User: The target is a response regulator from a Dadabacteria bacterium.

Target sequence: MRTSRKTICVVADDVFFSSKIENTAKDLDIGVIKVKNREELPDKIEGKTIDLVIIDLASRKIDAEKVFTKLKNSKKHGKVFCIGYLPHVERELADKFKEKGVDLVIPRSKFSREMSAIIKENLKQQ

Starting nanobody, numbered sequentially like the target: QVQLVESGGGLVQAEGSLRLSCLVSGDIKNLHFMGWYRQAPGKQREFVARIVGTDNIRYADSVRGRFTISKDNSKKTLYLQMGSLQPEDTAVYYCRLLDWDDYWGQGTQVTVSS

A model of the two together, with the target as the first chain:
């Protein structure tokens, strides 16, 4: 039985790129919960079904590592597929997050070019 | 230099089966995010299946229940077991390794006749 449309959680403080994610999700009939800091994460996702998480891994305002760790330790959300994006030049940071277990770590430019496909291919199925 | 080489394609009758393989060669430490895509003549390349890690698997709706993706890290090989093949499955099938660098194979032709 289908109960609701799919929902993605976007952890980012950058307006321009996150707006592209939101517009792409709208075109796919996917709900978006935007989280701009670690402190608001619990309140915004508590009790909700999240079908994909997208994190700006190079955010200067959001501690992406602590957000990811908190998500992975969650009983409800720890198995949700997580995409991390960051600038192409940040290869060492990308390697760090791959080692920590982010499911897909990709350059921001690649995510931008293939955004709809990447979201659809990794969105949780019911 | 990383290379992906698909094999196992061919001509098969409808309702038949094929097993595709994708051998990864070169300096790569693991086969974390890999997938299969396909492209029929005159159409855009479309998603078929992908596997992340050991057991995070996703299929396109058109192949779910008929195709099985799997990976053998020791042999550096990705597989696609295709069953109940239909003429609509006719396409060139491509292997992909999606990492920081994005790698594609050259493709293998699958043709399903009535």
């Amino acid at each position: 039985m289908r109960t609701s449309r799919k929902t993605i959680c976007v952890v980012a403080d950058d307006v321009f790129f996150s707006s592209k994610i939101e517009n792409t999700a709208k075109d796919l009939d996917i709900g978006v919960i935007k989280v701009k800091n670690r402190e608001e994460l619990p309140d915004k996702i508590e009790g909700k079904t999240i079908d994909l998480v997208i994190i700006d891994l190079a955010s200067r305002k959001i501690d992406a590592e602590k957000v990811f760790t908190k998500l992975k330790n969650s009983k409800k959300h720890g198995k949700v597929f997580c995409i991390g994006y960051l600038p192409h030049v940040e290869r060492e940071l990308a390697d760090k997050f791959k080692e920590k277990g982010v499911d897909l770590v990709i350059p921001r430019s690649k995510f931008s070019r293939e955004m709809s496909a990447i979201i659809k291919e990794n969105l949780k199925q019911q | 230099q990383v290379q992906l080489v698909e094999s196992g394609g061919g001509l098969v009758q409808a309702e038949g089966s094929l097993r595709l393989s994708c051998l990864v060669s070169g300096d790569i430490k693991n086969l974390h995010f890999m997938g299969w895509y396909r492209q029929a003549p005159g159409k855009q390349r479309e998603f078929v299946a992908r596997i992340v890690g050991t057991d995070n698997i996703r299929y396109a709706d058109s192949v779910r229940g008929r195709f099985t993706i799997s990976k053998d890290n020791s042999k550096k090989t990705l597989y696609l077991q295709m069953g109940s093949l239909q003429p609509e499955d006719t396409a060139v099938y491509y292997c992909r390794l999606l990492d920081w660098d994005d790698y594609w194979g050259q493709g293998t032709q699958v043709t399903v006749s009535s």

Expert: All structures and binding effects discussed here are computed, not measured.

User: Does changing the binder's F to Y at position 33, along with V to A at position 52, strengthen binding?

Expert: Yes, predicted binding strengthens, and this becomes the running best. In CDR1, Y33 keeps the ring's contacts with target F81, L104 and N122 and adds hydrogen bonds to E121 and N122. In CDR2, the smaller A52 still touches target F81 but leaves D103. The new hydroxyl is a plausible cause, though the changes come together.

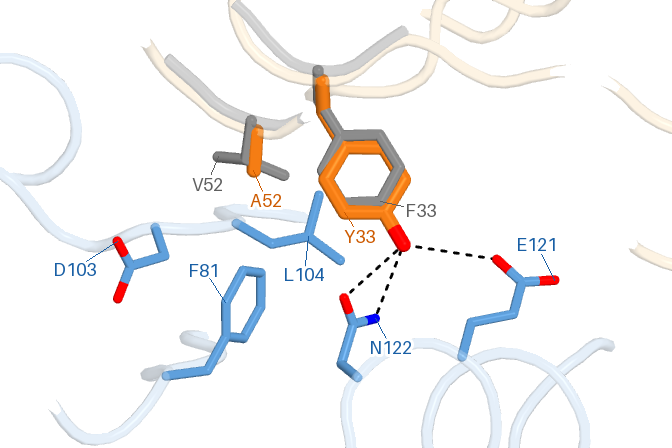
F to Y at position 33 and V to A at position 52 near target F81, E121 and N122, with old side chains gray, new ones orange and target residues blue. Only one of the repeated predictions is pictured each time, with dashes for its possible hydrogen bonds; some don't hold up in repeat predictions, and the text doesn't count them.

User: If Y went back to F at position 33, would you call the result a stronger or weaker binder?

Expert: Much weaker, by prediction. The ring meets the same target residues, but its hydrogen bonds to E121 and N122 vanish. Since A52 stays, this isolates the hydroxyl, which seems to suit the polar edge of this greasy patch.

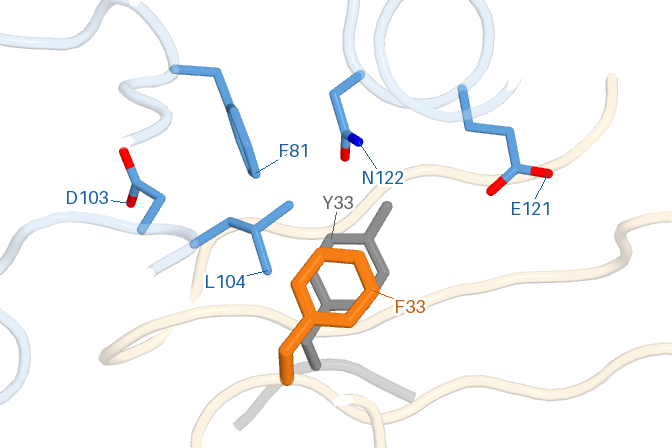
Y to F at position 33, with target F81, L104, E121 and N122.

User: Is the interaction likely to be reinforced by R to H at position 96 plus L to F at position 98?

Expert: No, it is predicted to be undermined. In CDR3, R96 forms a salt bridge with target E114, despite sitting near the positive K110, whereas H96 makes no lasting contact. F98 keeps the leucine's contacts with target L104 and I106 and reaches K110. Either the lost bridge or the added bulk could be responsible.

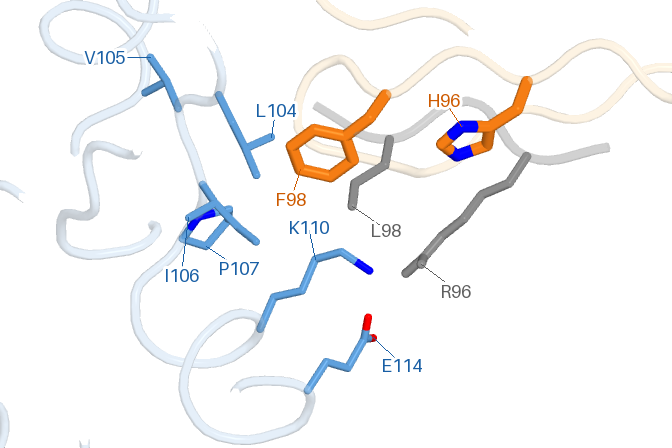
R to H at position 96 and L to F at position 98, with target L104, I106, K110 and E114.

User: Rate R to L at position 58 plus Y to H at position 59 as positive, negative or null for affinity.

Expert: Negative, most likely. R58 in CDR2 hydrogen-bonds to the target backbone at K120, E121 and L123, and to Q125. Leucine cannot do this and merely rests against E121. The backbone bond from binder position 59 to target Q125 also goes. Together, the changes appear to loosen the hold on the target's tail.

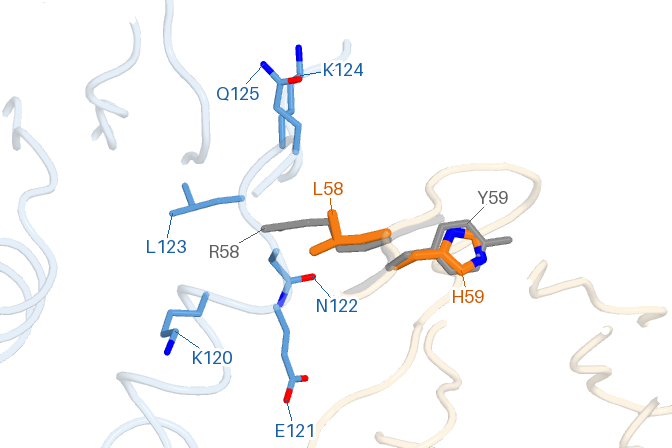
R to L at position 58 and Y to H at position 59, with target K120 through Q125.

User: If the binder carried D to K at position 101, would its binding get stronger?

Expert: No, computed binding stays about the same, so the running best stands. D101 in CDR3 pairs with target R91, while K101 finds no stable partner. Binder Y33 also loses its bond to target E121. Neither interaction seems essential.

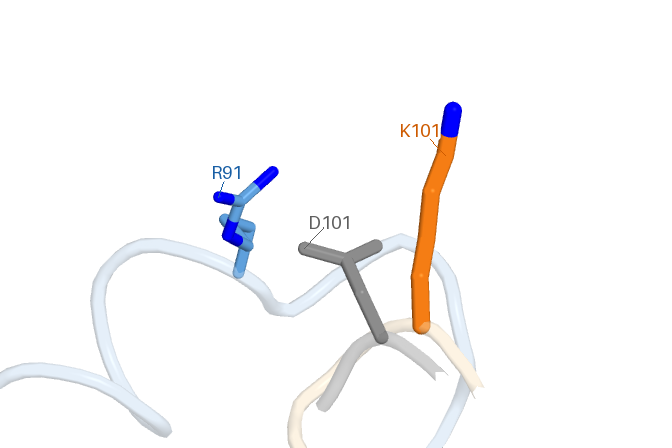
D to K at position 101, with target R91.

User: True or false: L to F at position 98, on its own, would boost affinity.

Expert: False; predicted affinity goes down. F98 adds target K110 and I118 to the leucine's contacts with L104 and I106, but binder Y33 loses its bond to target E121 and binder W100 slips off target V105. The larger ring may disturb its neighbours' fit.

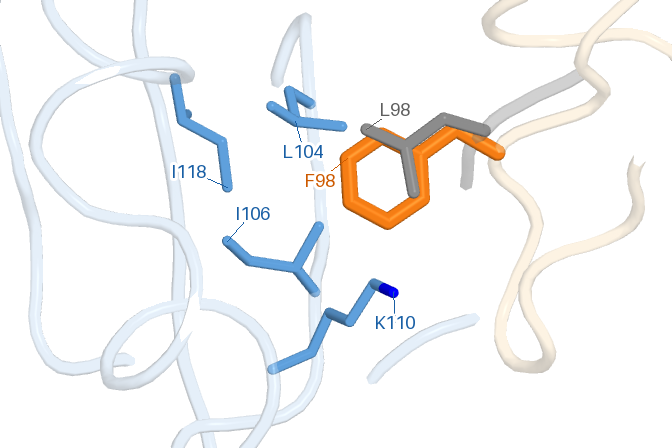
L to F at position 98, with target L104, I106, K110 and I118.

User: Does H to N at position 32 strengthen binding?

Expert: Yes, modelled binding strengthens, making this the running best. H32 in CDR1 lies against target D103 and hydrogen-bonds to its backbone, whereas N32 has no persistent target contact. Binder R58 also loses its bond to target L123. The contacts do not explain this gain.

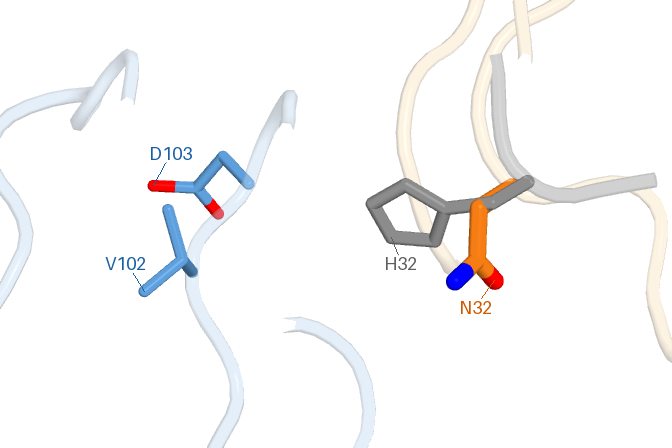
H to N at position 32, with target V102 and D103.

User: With D to G at position 99 and W to L at position 100, is the binder stronger or weaker?

Expert: Stronger in the predictions, and both changes join the running best. G99 gives up a salt bridge to target K98 and only grazes V105, I106 and P107. L100 covers less surface than the tryptophan but keeps target H88, R91, A94 and P107, and gains a backbone-to-backbone hydrogen bond with V105. Smaller residues may let CDR3 settle against that strand, though their contributions cannot be separated here.

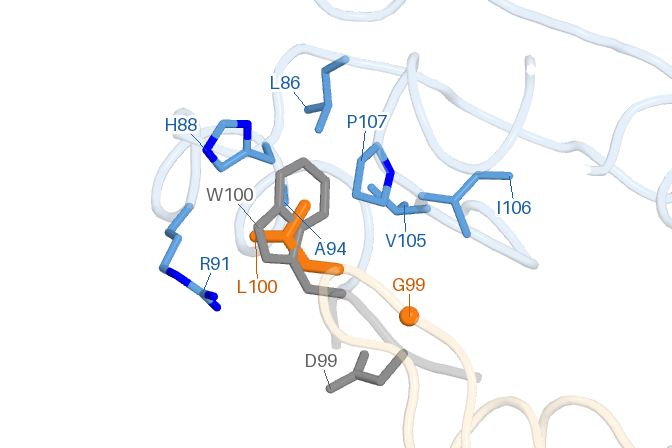
D to G at position 99 and W to L at position 100, with target H88, R91, A94, V105 and P107.

User: Is L to R at position 100 likely to reinforce the interaction?

Expert: No, it likely undermines it in the model. R100 hydrogen-bonds to target H88 but loses A94, P107 and the backbone bond to V105. It also puts a positive charge beside target R91, whose salt bridge with binder D101 disappears. This site seems to prefer a nonpolar side chain.

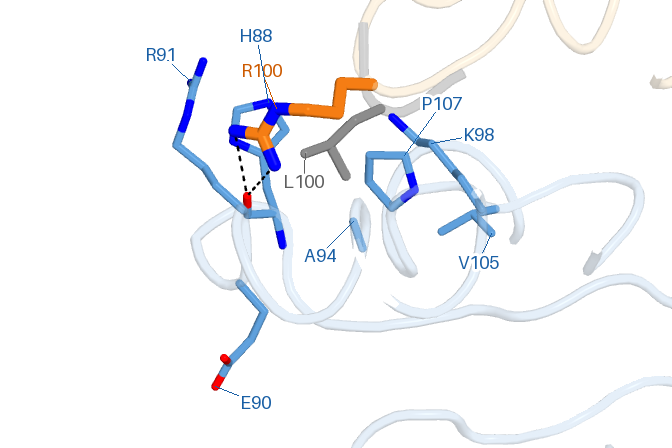
L to R at position 100, with target H88, R91, A94, V105 and P107.

User: How would you rate R to Y at position 50 plus Y to K at position 59 for affinity?

Expert: Strongly negative, according to the predictions. R50 in CDR2 lies against target F81 and hydrogen-bonds to N122, while Y50 only brushes E121. K59 loses the backbone bond to target Q125 and scarcely reaches it. Both losses could contribute.

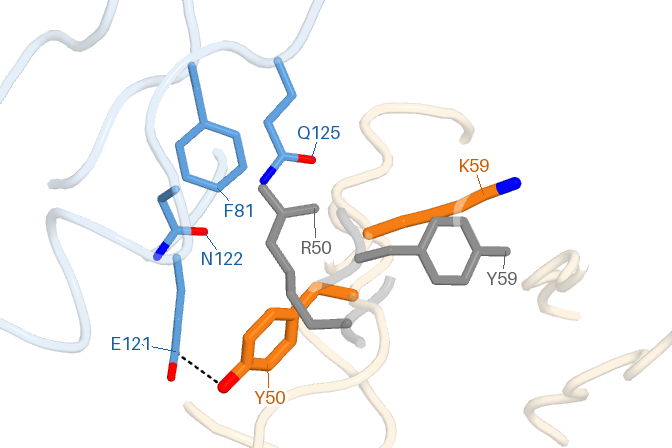
R to Y at position 50 and Y to K at position 59, with target F81, E121, N122 and Q125.

User: If the binder carried L to F at position 100, would binding get stronger?

Expert: No, it is expected to stay about the same, and leucine remains. F100 preserves the leucine's contacts, including the backbone bond to target V105, and adds L86 and E90. The ring apparently fits, but the extra surface brings no evident benefit.

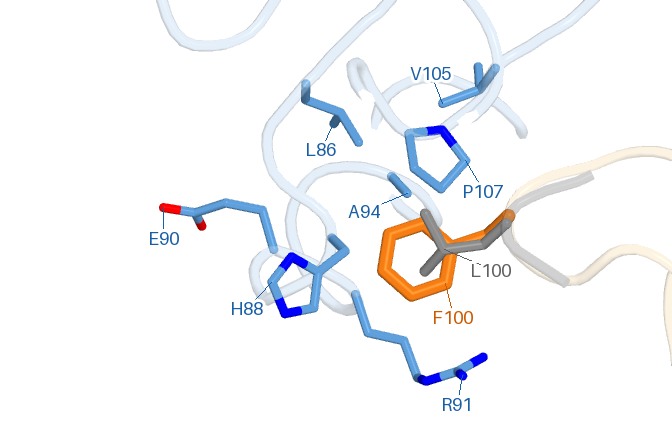
L to F at position 100, with target L86, H88, E90, R91 and V105.

User: True or false: G to E at position 99 together with L to F at position 100 would boost affinity.

Expert: False; computed affinity falls. E99 forms a salt bridge with target K98, but F100 now lacks the backbone bond to target V105. Since F100 alone is neutral, the glutamate is the likely cause. Glycine may permit a loop shape worth more than the bridge.

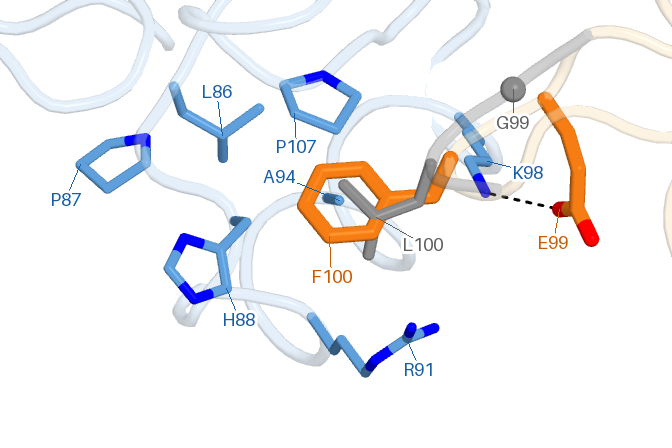
G to E at position 99 and L to F at position 100, with target H88, R91, K98 and P107.

User: Does I to K at position 57 plus L to W at position 100 strengthen binding?

Expert: No, predicted binding gets weaker. Position 57 in CDR2 has no regular target contact with either residue. W100 spreads over more of the target, including L86, P87 and I106, yet loses the backbone bond to V105. That loss is a plausible cause, though an indirect effect of K57 remains possible.

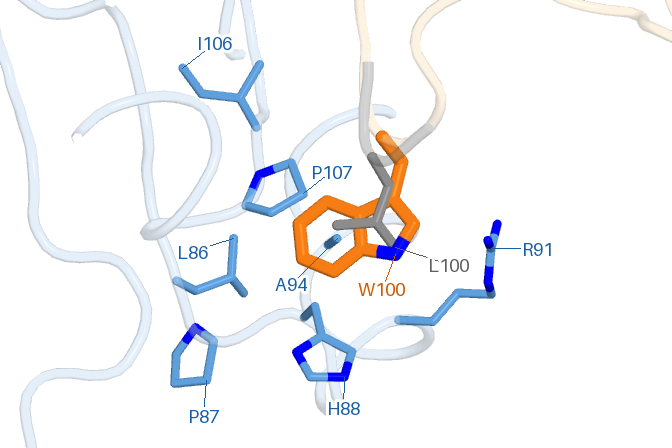
L to W at position 100, with target L86, P87, H88, R91 and I106.

User: Would Y to L at position 33 plus R to G at position 50 give a stronger or weaker binder?

Expert: A far weaker one, as modelled. L33 still touches target F81 and L104, but G50 no longer engages the target. Both positions lose their hydrogen bonds to target N122, which probably removes an important anchor.

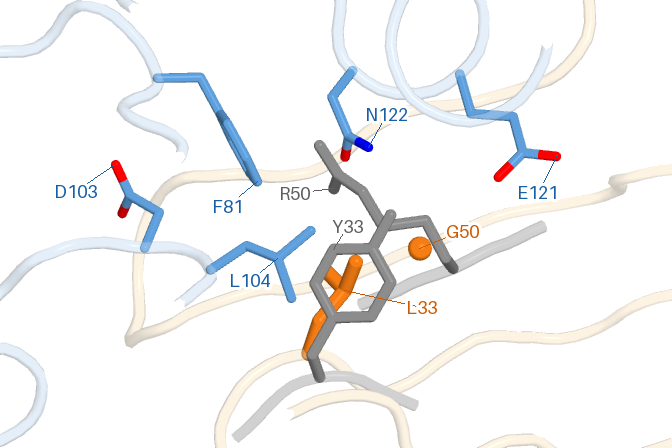
Y to L at position 33 and R to G at position 50, with target F81, L104 and N122.

User: Is the interaction likely to be reinforced by Y to L at position 33 alone?

Expert: No, it is predicted to be badly undermined, even with binder R50 present. Leucine keeps target F81 and L104 but loses all contact with N122. As with phenylalanine, nonpolar contact seems insufficient here. The previous candidate therefore says little about G50 itself.

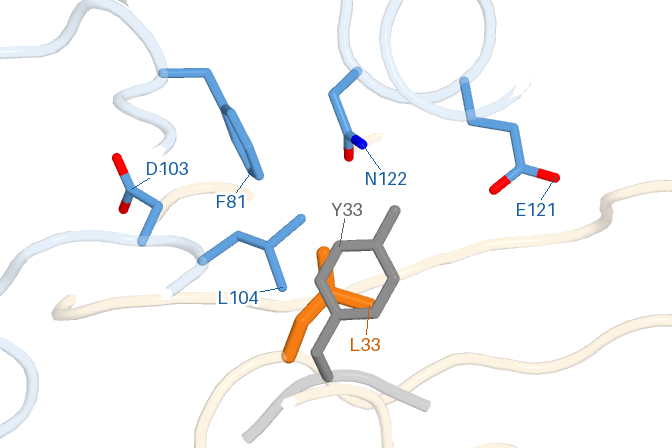
Y to L at position 33, with target F81, L104 and N122.

User: Rate R to N at position 50 plus G to K at position 99 for affinity.

Expert: Very negative, most likely. N50 keeps a hydrogen bond to target N122 and adds one to the E121 backbone, but loses the arginine's contact with F81. K99 replaces the flexible glycine and places a positive charge near target K98. Lost packing and repulsion may both matter.

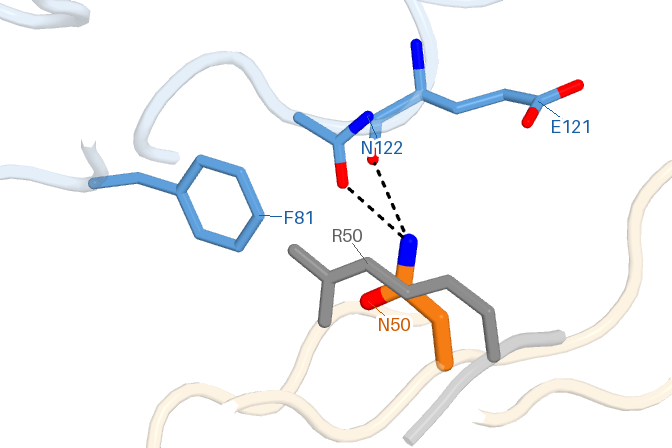
R to N at position 50, with target F81, E121 and N122.

User: If the binder carried N to R at position 56 and D to T at position 101, would binding get stronger?

Expert: No, predicted binding stays about level, so neither change is kept. R56 in CDR2 retains target F81 and gains a salt bridge to D103 and a bond to the K79 backbone, but approaches the positive K72. T101 loses the bridge to target R91. The effects may cancel, or each may be small.

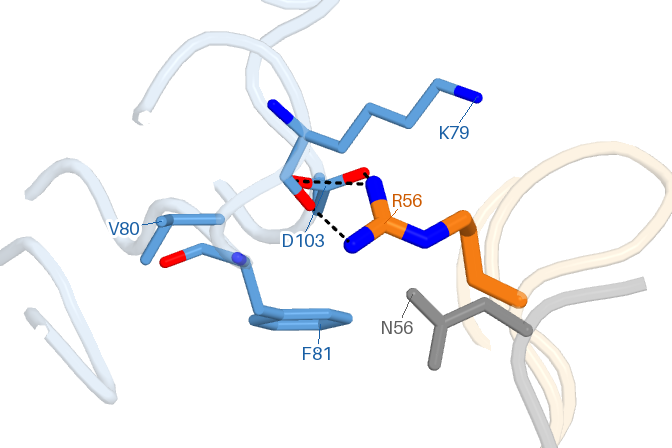
N to R at position 56, with target K79, F81 and D103.

User: Which design is best overall?

Expert: The one carrying N32, Y33, A52, G99 and L100. It is predicted to bind far better than the start, with a confidently modelled interface.

Its sequence: QVQLVESGGGLVQAEGSLRLSCLVSGDIKNLNYMGWYRQAPGKQREFVARIAGTDNIRYADSVRGRFTISKDNSKKTLYLQMGSLQPEDTAVYYCRLLGLDDYWGQGTQVTVSS

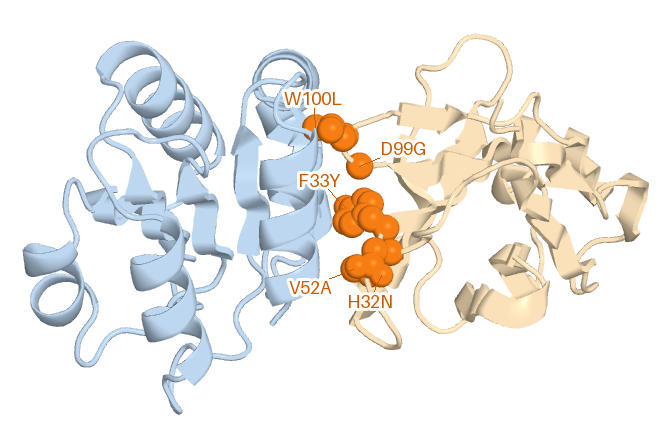
The final complex, with the target pale blue, the binder pale orange and side chains that differ from the start as orange spheres.

User: What does this target want from a binder?

Expert: The predictions most clearly favor tyrosine at binder position 33, with its ring against target F81 and L104 and its hydroxyl bonded to N122. They also favor keeping R50 beside target F81 and N122, R58 and Y59 along the target's tail, and R96 paired with target E114, although these are only replaced alongside other changes. The binder's untested framework residues Y37 and F47 meet target E121, and R64 meets Q125.

In CDR3, the predictions favor leucine at 98 against target L104 and I106, glycine at 99, and leucine or phenylalanine at 100 with its backbone bonded to target V105. Asparagine is preferred to histidine at binder position 32, while 101 tolerates substitution.

They argue against purely nonpolar residues at binder position 33, an aromatic ring at 98, charge at 99, and arginine or possibly tryptophan at 100. On this target, an extra salt bridge or a broader contact does not by itself improve predicted binding.